Researcher: One arginine, on a helix of the divalent-cation tolerance protein CutA from Hyphomicrobiales, lies at the centre of the site this nanobody is modelled to cover.

The target sequence is: MELMQDESPDRLVCVQVTYADAKLARAVAKEIVEKRLAACVHQVRISSTYVWEGKVEEEAEHLLTAKTTMLRARDLETFIRANHPYDEPEFLVLPADAASEGYAKWVRESVA

The starting nanobody, numbered sequentially rather than by an antibody scheme, is: QVQLVESGGGLVQVGGSLRLSCVVSGSTLDKVVLGWYRQAPGKRREMVADITNDYPPLYAGSVKGRFTISRDNAKKTSYLQMNNVKPEDTGVYYCRLLSFEEYWGQGTQVTVSS

In silico complex, binder last:
């Protein structure tokens, strides 16, 4: 198990971003991997609950979770902002405290 | 069209300082990732430093504490301040800009001599 340092460019992170449209989410996930912005992208259908115009709303959305590095997460944000339907999309970077050495190596090599 | 032009390379003595500049034309710097990479002979190009508008800079472990990346958005320029240089810092330094597309400069040579 490799322990990760906070500001290392090669620290593993998960990036979360959501899309309303399933086909767009799937196309974005494919392009993220093809452009080496992440090693892997998980897509999950979710139910989102939030307040909009004074009312609690519930919507079906698609969550992408990308496995990448701290360095490439900056590239990924730039890509997402250029291609996302919203001006301020959900974009959350979740740094890993630790990862297995083989998995960390694979992620880093996939986005090198 | 976006173009990146590096300058400021040259010969520098071990322990000395050098400042690299990268002038960007054809793009603003307000929503881009700016970086510096280097390549020594026979080695892969490696990340040196990275800066955005929104996050603290990132540095390769080998240069942290010695090099500083900065930007001047009005002048459309990225800088790499290299302090306390070592022989292993010798190589060609490339400016990188990522917007929707990735752009590279042609590189500037830095040679560290004893």
């Amino acid at each position: 198990m490799e322990l990760m340092q906070d500001e290392s460019p090669d620290r593993l992170v998960c990036v979360q971003v959501t899309y309303a449209d399933a086909k767009l989410a799937r196309a974005v996930a494919k392009e993220i991997v093809e452009k080496r912005l992440a090693a892997c992208v998980h897509q999950v259908r979710i139910s989102s609950t939030y307040v909009w115009e004074g009312k609690v709303e519930e919507e079906a959305e698609h969550l992408l979770t990308a496995k990448t590095t701290m360095l490439r997460a900056r590239d990924l944000e730039t890509f997402i902002r250029a291609n996302h339907p919203y001006d301020e999309p959900e974009f959350l970077v979740l740094p890993a405290d630790a990862a297995s050495e083989g998995y960390a190596k694979w992620v880093r090599e996939s986005v090198a | 069209q976006v173009q990146l032009v590096e300058s400021g390379g040259g010969l520098v003595q071990v322990g000395g300082s050098l400042r690299l500049s990268c002038v960007v034309s054809g793009s603003t710097l307000d929503k881009v990732v700016l970086g510096w990479y280097r390549q020594a002979p026979g080695k892969r190009r490696e990340m040196v430093a990275d800066i955005t508008n929104d996050y603290p800079p990132l540095y390769a472990g080998s240069v942290k504490g010695r090099f500083t990346i900065s930007r001047d958005n009005a002048k459309k320029t990225s800088y790499l301040q290299m302090n306390n240089v070592k022989p292993e810092d010798t190589g060609v330094y490339y400016c990188r800009l990522l917007s929707f597309e990735e752009y590279w400069g042609q590189g500037t040579q830095v040679t560290v001599s004893s």

Modeller: That is the target's R74, surrounded by the binder's V33, D50, T52, P56 and L58. All structures and binding effects here are computed estimates that experiments would have to confirm.

Researcher: The first round makes P56Q and R96Y in the binder. In CDR2, P56 has a backbone hydrogen bond to the target's R74. In CDR3, R96 forms a salt bridge with the target's D75, near its R72. Is the pair worth keeping?

Modeller: No, predicted binding falls sharply. No reliable pose emerges, so the new contacts are unknown. Losing the salt bridge is a plausible cause, but either mutation could be responsible.

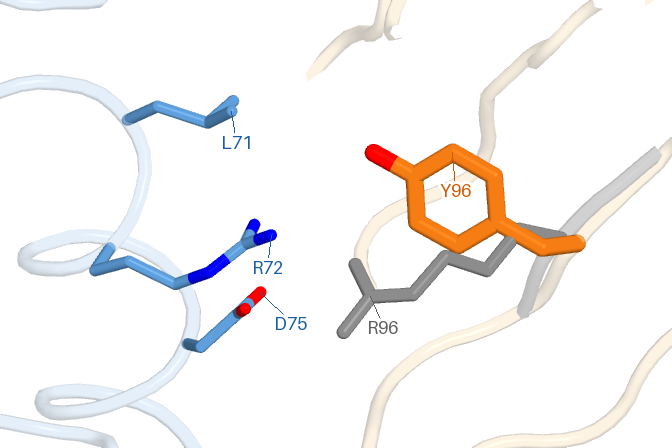
R96Y overlaid on the earlier pose, with the old side chain gray, the new one orange, and the target's L71, R72 and D75 blue. In every panel, a dashed line is a polar contact in that particular model; a bond that most other predictions lack is treated as absent in the text.

Researcher: Now R96Y comes with Y55F in CDR2, where Y55 lies against the target's E77 and hydrogen-bonds to it. Does this weaken the interaction?

Modeller: Yes, greatly, in the prediction, and again the binder cannot be placed with confidence. Phenylalanine lacks tyrosine's hydroxyl, but suspicion falls on the shared mutation, R96Y.

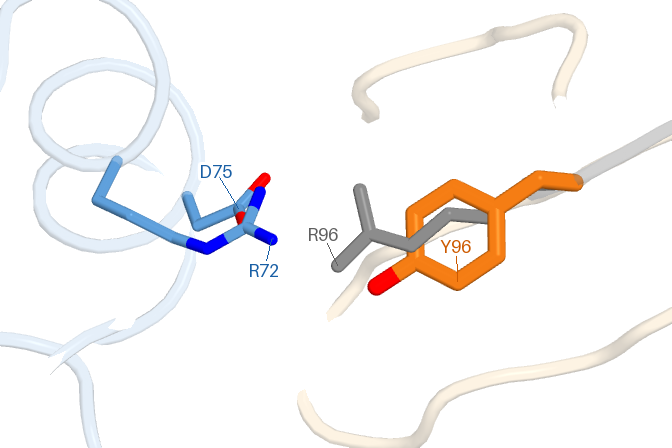
R96Y on the earlier pose, beside the target's R72 and D75.

Researcher: R96E alone reverses the charge next to those target residues, R72 and D75. Is binding lower or higher?

Modeller: Much lower, as computed, with no dependable pose. Glutamate might suit R72 but would repel D75, which suggests the bridge to D75 outweighs any repulsion between the arginines.

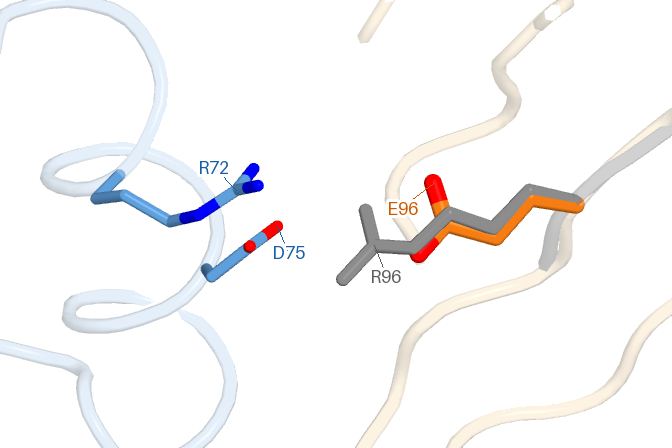
R96E on the earlier pose, with the target's R72 and D75.

Researcher: Y59 in CDR2 only grazes the target's P9. How does Y59F fare against the current lead?

Modeller: About equally in predicted binding, so the starting design stays. F59 still grazes P9, and the binder's F100 picks up the target's A82. The hydroxyl seems dispensable at this edge.

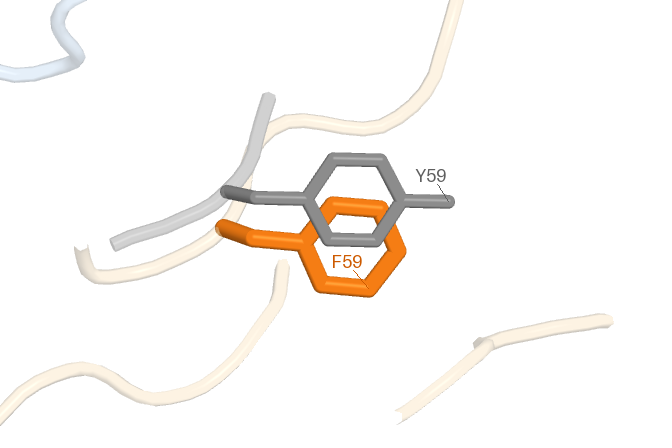
Y59F, with no target residue near enough to draw.

Researcher: R96I replaces the partner of the target's D75, and L98Y replaces a CDR3 leucine resting on that same aspartate. The binding consequence?

Modeller: Decline, predicted to be large. There is no trustworthy pose to inspect. The missing salt bridge could account for it, so this says little about tyrosine at 98.

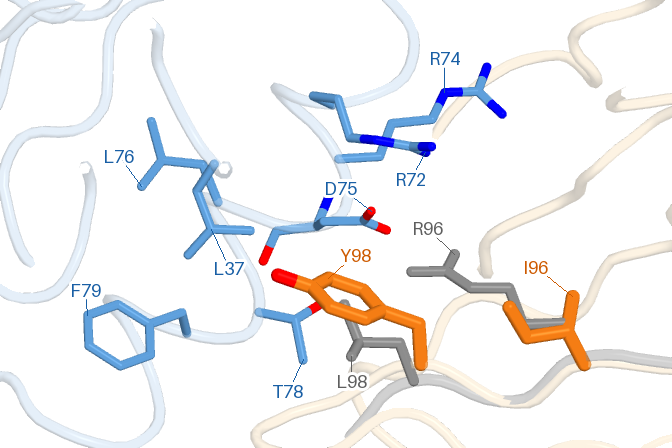
L98Y and R96I on the earlier pose, among target residues including L37, R72, D75 and F79.

Researcher: Y55W enlarges the ring that meets the target's E77. Is the effect on affinity positive, negative or null?

Modeller: Positive, by prediction, and this becomes the current lead. W55 still hydrogen-bonds to E77 and also lies against the target's A73, R74 and V93, while the binder's D50 gains packing with R74. The indole probably helps by covering more surface while still offering a hydrogen-bond donor.

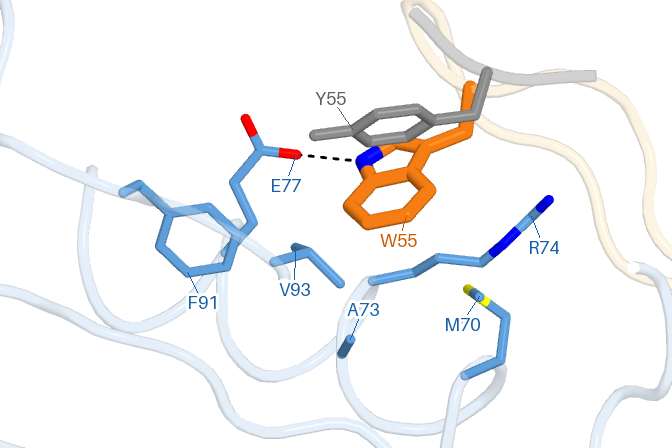
Y55W among target residues including A73, R74, E77 and V93.

Researcher: T52 in CDR2 sits against the target's R74. Would T52D be worth adopting?

Modeller: No, modelled binding drops steeply and the pose is uncertain. An acid beside arginine sounds attractive, but the binder's D50 and D54 and the target's E77 may already make this region too negative for another.

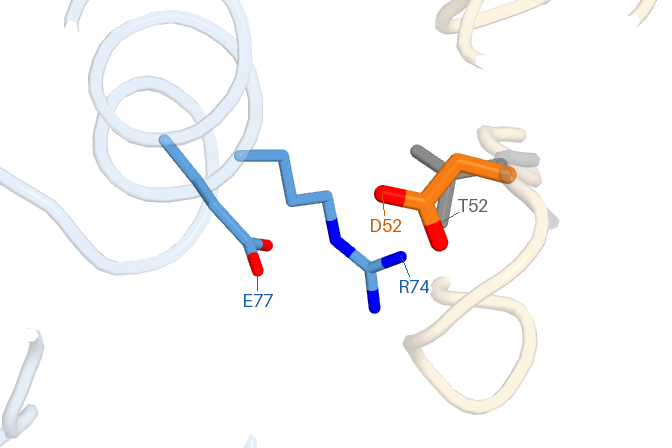
T52D with the target's R74 and E77.

Researcher: V33 in CDR1 leans on the target's R74, and F100 in CDR3 on its F79. Do V33D and F100W together weaken the interaction?

Modeller: Yes, it is predicted to be far weaker, with no settled pose. Aspartate might repel the target's D75, or tryptophan might be too bulky. This round cannot separate them.

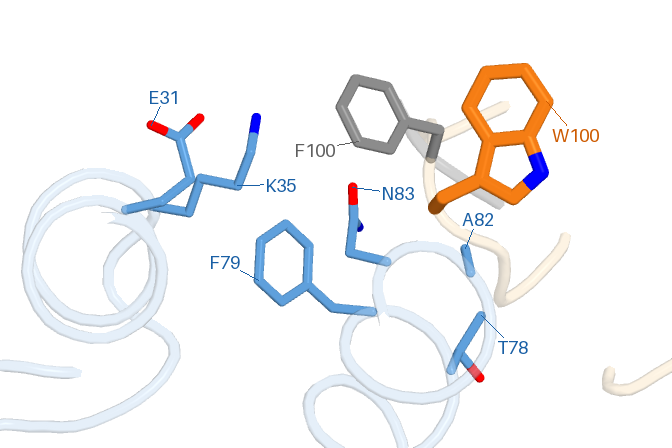
F100W with target residues including K35, F79, A82 and N83.

Researcher: In CDR3, S99Y replaces a serine that just brushes the target's T78, and F100L replaces the ring against its F79. Is binding lower or higher?

Modeller: Higher, as modelled, and both join W55 in the current lead. Y99 rests on the target's T78 and A82, and L100 meets A82 instead of F79. Broader coverage of this helix may explain the gain, though neither mutation is tested alone.

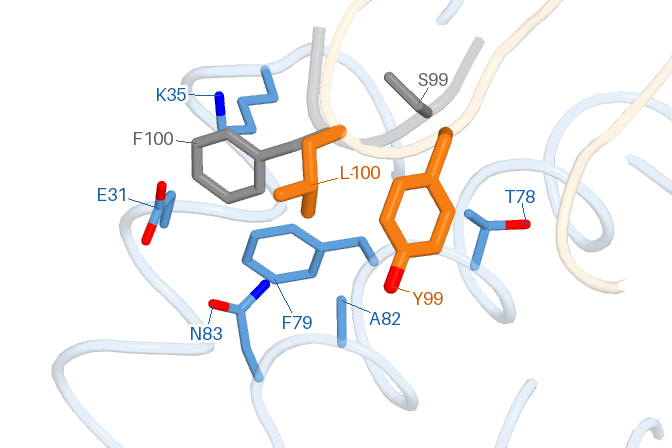
F100L and S99Y with target residues including T78, F79 and A82.

Researcher: L100I reshapes that leucine on the target's A82. How does it compare?

Modeller: It is expected to bind about equally, so leucine stays. I100 makes no consistent contact with the target, suggesting that this position's touch on A82 adds little.

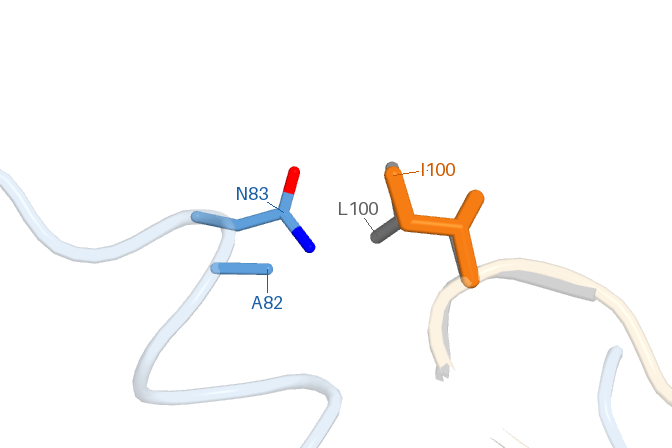
L100I with the target's A82 and N83.

Researcher: Consider D50G with Y99D. D50 in CDR2 contacts the target's L71 and forms a salt bridge with R74, while Y99 covers T78 and A82. A verdict on the effect?

Modeller: Decline, and a steep one in the prediction, leaving no credible pose. Glycine removes a charge partner for R74, and aspartate takes a ring off the helix. Either loss could matter.

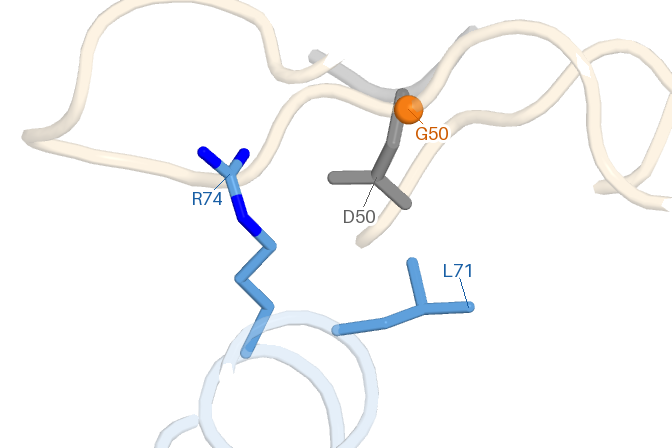
D50G on the earlier pose, with the target's L71 and R74.

Researcher: K31 in CDR1 scarcely reaches the target's T78, and P57 in CDR2 scarcely reaches its R74. Is the effect of K31A with P57Y positive, negative or null?

Modeller: Strongly negative for computed affinity. Both new residues stay marginal, and the binder's Y37 even gains a hydrogen bond to the target's R72, so the contacts do not explain it. Proline might be supporting the loop's shape.

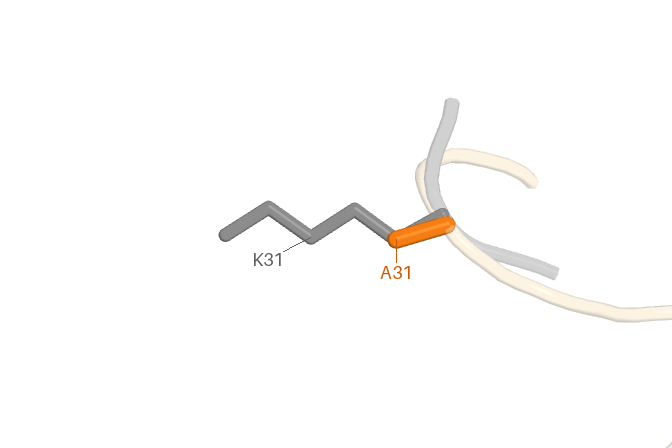
K31A, with no target residue close enough to show.

Researcher: V33I enlarges the valine on the target's R74, and Y99F removes the hydroxyl from the ring on T78 and A82. Are they worth keeping?

Modeller: No, predicted binding is much poorer. I33 touches both R74 and D75, while F99 loses A82 and only skims T78. Extra hydrocarbon beside a charged aspartate may be costly, as may the lost packing.

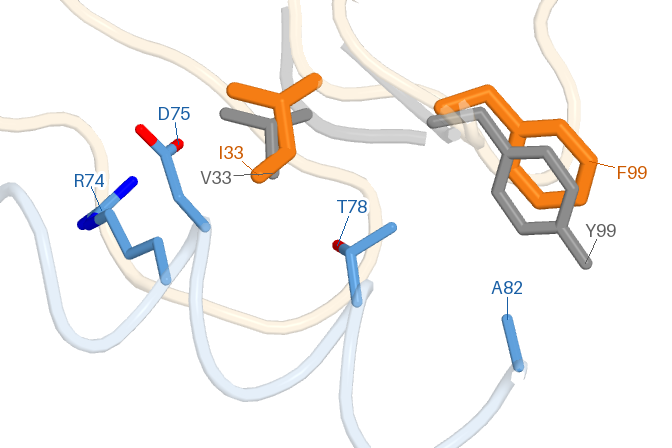
V33I and Y99F with the target's R74, D75, T78 and A82.

Researcher: W55Y restores tyrosine where tryptophan contacts the target's A73, R74, E77 and V93. Does that weaken the interaction?

Modeller: Yes, the modelled interaction weakens, so W55 stays. Y55 keeps only E77, and the binder's D50 loses its packing with R74. That supports the idea that the larger ring's reach matters.

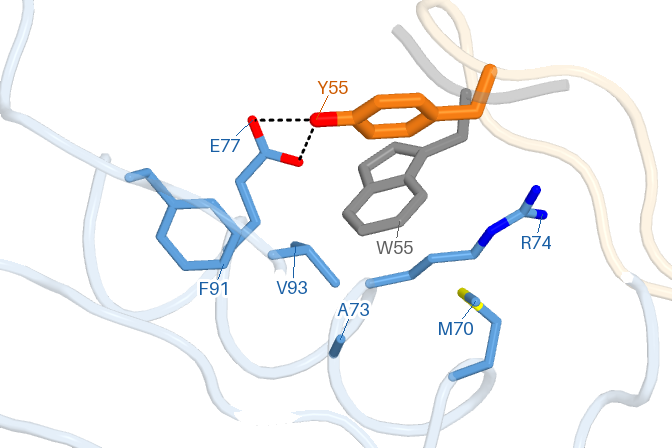
W55Y among target residues including A73, R74, E77 and V93.

Researcher: R96S and L98V shorten the two CDR3 side chains that meet the target's D75. Is binding lower or higher?

Modeller: Far lower, by prediction, and no clear pose forms. Every replacement of R96 has gone this way, consistent with D75 needing its positive partner. The effect of valine itself is unresolved.

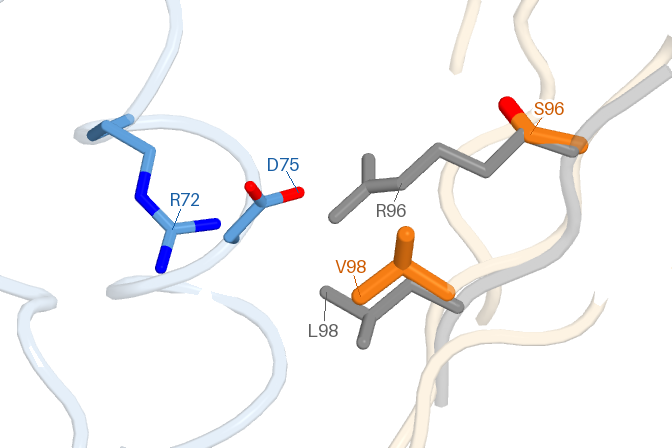
L98V and R96S on the earlier pose, with the target's R72 and D75.

Researcher: V33N puts an amide where valine meets the target's R74, and L98F puts a ring where leucine meets its D75. How does this variant fare?

Modeller: Better in predicted binding, and it becomes the current lead. N33 hydrogen-bonds to the target's D75, T78 and R74 backbone, while F98 nestles against L37, D75, T78 and F79. Elsewhere, the binder's Y37 hydrogen-bonds to R72, and its L100 gains F79 and a backbone hydrogen bond to K35, though its L58 leaves M70. A neutral amide seems suited to the polar patch, and a ring to the greasy one beside it, but neither can take sole credit.

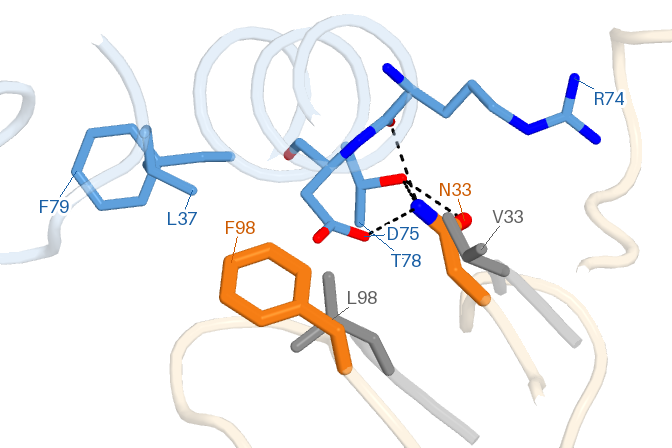
L98F and V33N with the target's L37, R74, D75, T78 and F79.

Researcher: E101 in CDR3 forms a salt bridge with the target's K35. What is the consequence of E101N?

Modeller: None, essentially, for computed binding, so E101 stays. N101 hydrogen-bonds to K35, which may be an adequate substitute. The binder's D54 also loses a salt bridge with the target's R81, at no evident net cost.

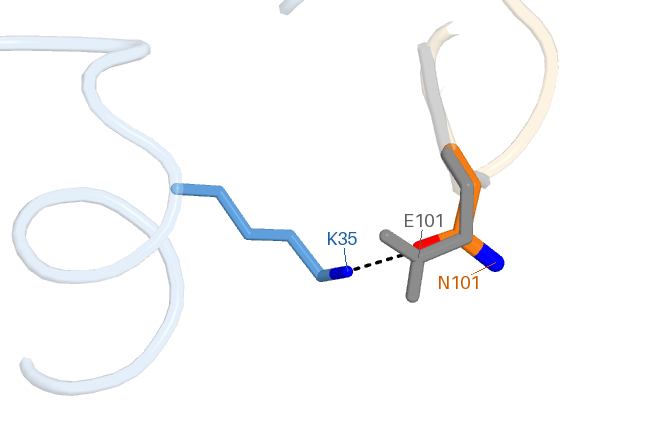
E101N with the target's K35.

Researcher: D54Q changes that CDR2 partner of R81, which also lies near the target's E77. F98D replaces the ring against L37, D75, T78 and F79. Positive, negative or null?

Modeller: Negative for predicted affinity. Q54 hardly reaches E77 or R81, and D98 keeps only D75, a like charge. The binder also loses Y37's hydrogen bond to R72 and D50's backbone hydrogen bond to R74. Lost packing and repulsion at 98 are likely causes, though D54Q may contribute.

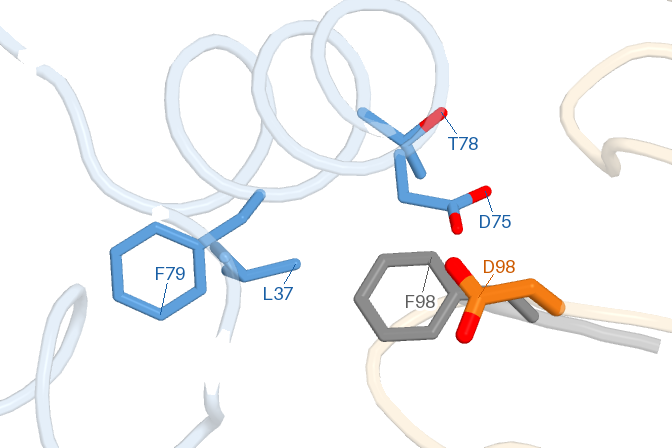
F98D with the target's L37, D75, T78 and F79.

Researcher: Which design is best overall?

Modeller: The one carrying V33N, Y55W, L98F, S99Y and F100L. It is predicted to bind far better than the start, with a confidently modelled interface.

Its sequence is: QVQLVESGGGLVQVGGSLRLSCVVSGSTLDKVNLGWYRQAPGKRREMVADITNDWPPLYAGSVKGRFTISRDNAKKTSYLQMNNVKPEDTGVYYCRLFYLEEYWGQGTQVTVSS

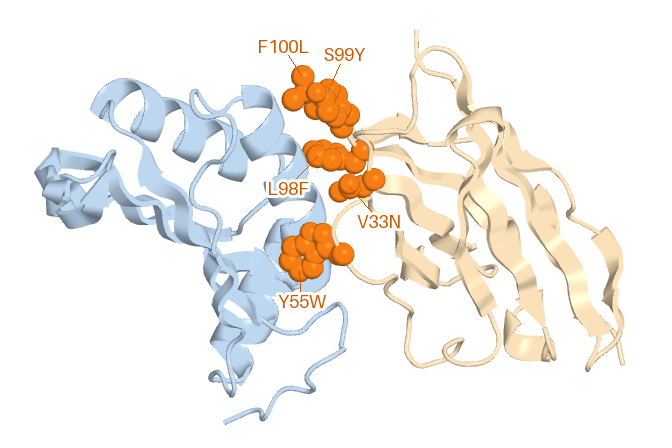
The final complex, with the target pale blue, the binder pale orange, and side chains that differ from the start as orange spheres.

Researcher: What does this target want from a binder?

Modeller: The predictions favor opposite charges for the target's R74 and D75, supplied by the binder's D50 and R96, with the firmer evidence for R96. They favor tryptophan at binder position 55, reaching A73 and V93 while bonding to E77. They also favor a neutral amide at 33, phenylalanine at 98 against L37 and F79, and tyrosine at 99 over T78 and A82, although each arrived in a pair. The binder's M47 and L58 cover P9 and L71 but go untested.

Binder positions 59, 100 and 101 appear to tolerate modest changes. The predictions argue against replacing R96 or putting an acid at 52. Less certainly, because those mutations came in pairs, they argue against acids at 33, 98 or 99, removing D50, combining I33 with F99, and changing K31 and P57 together.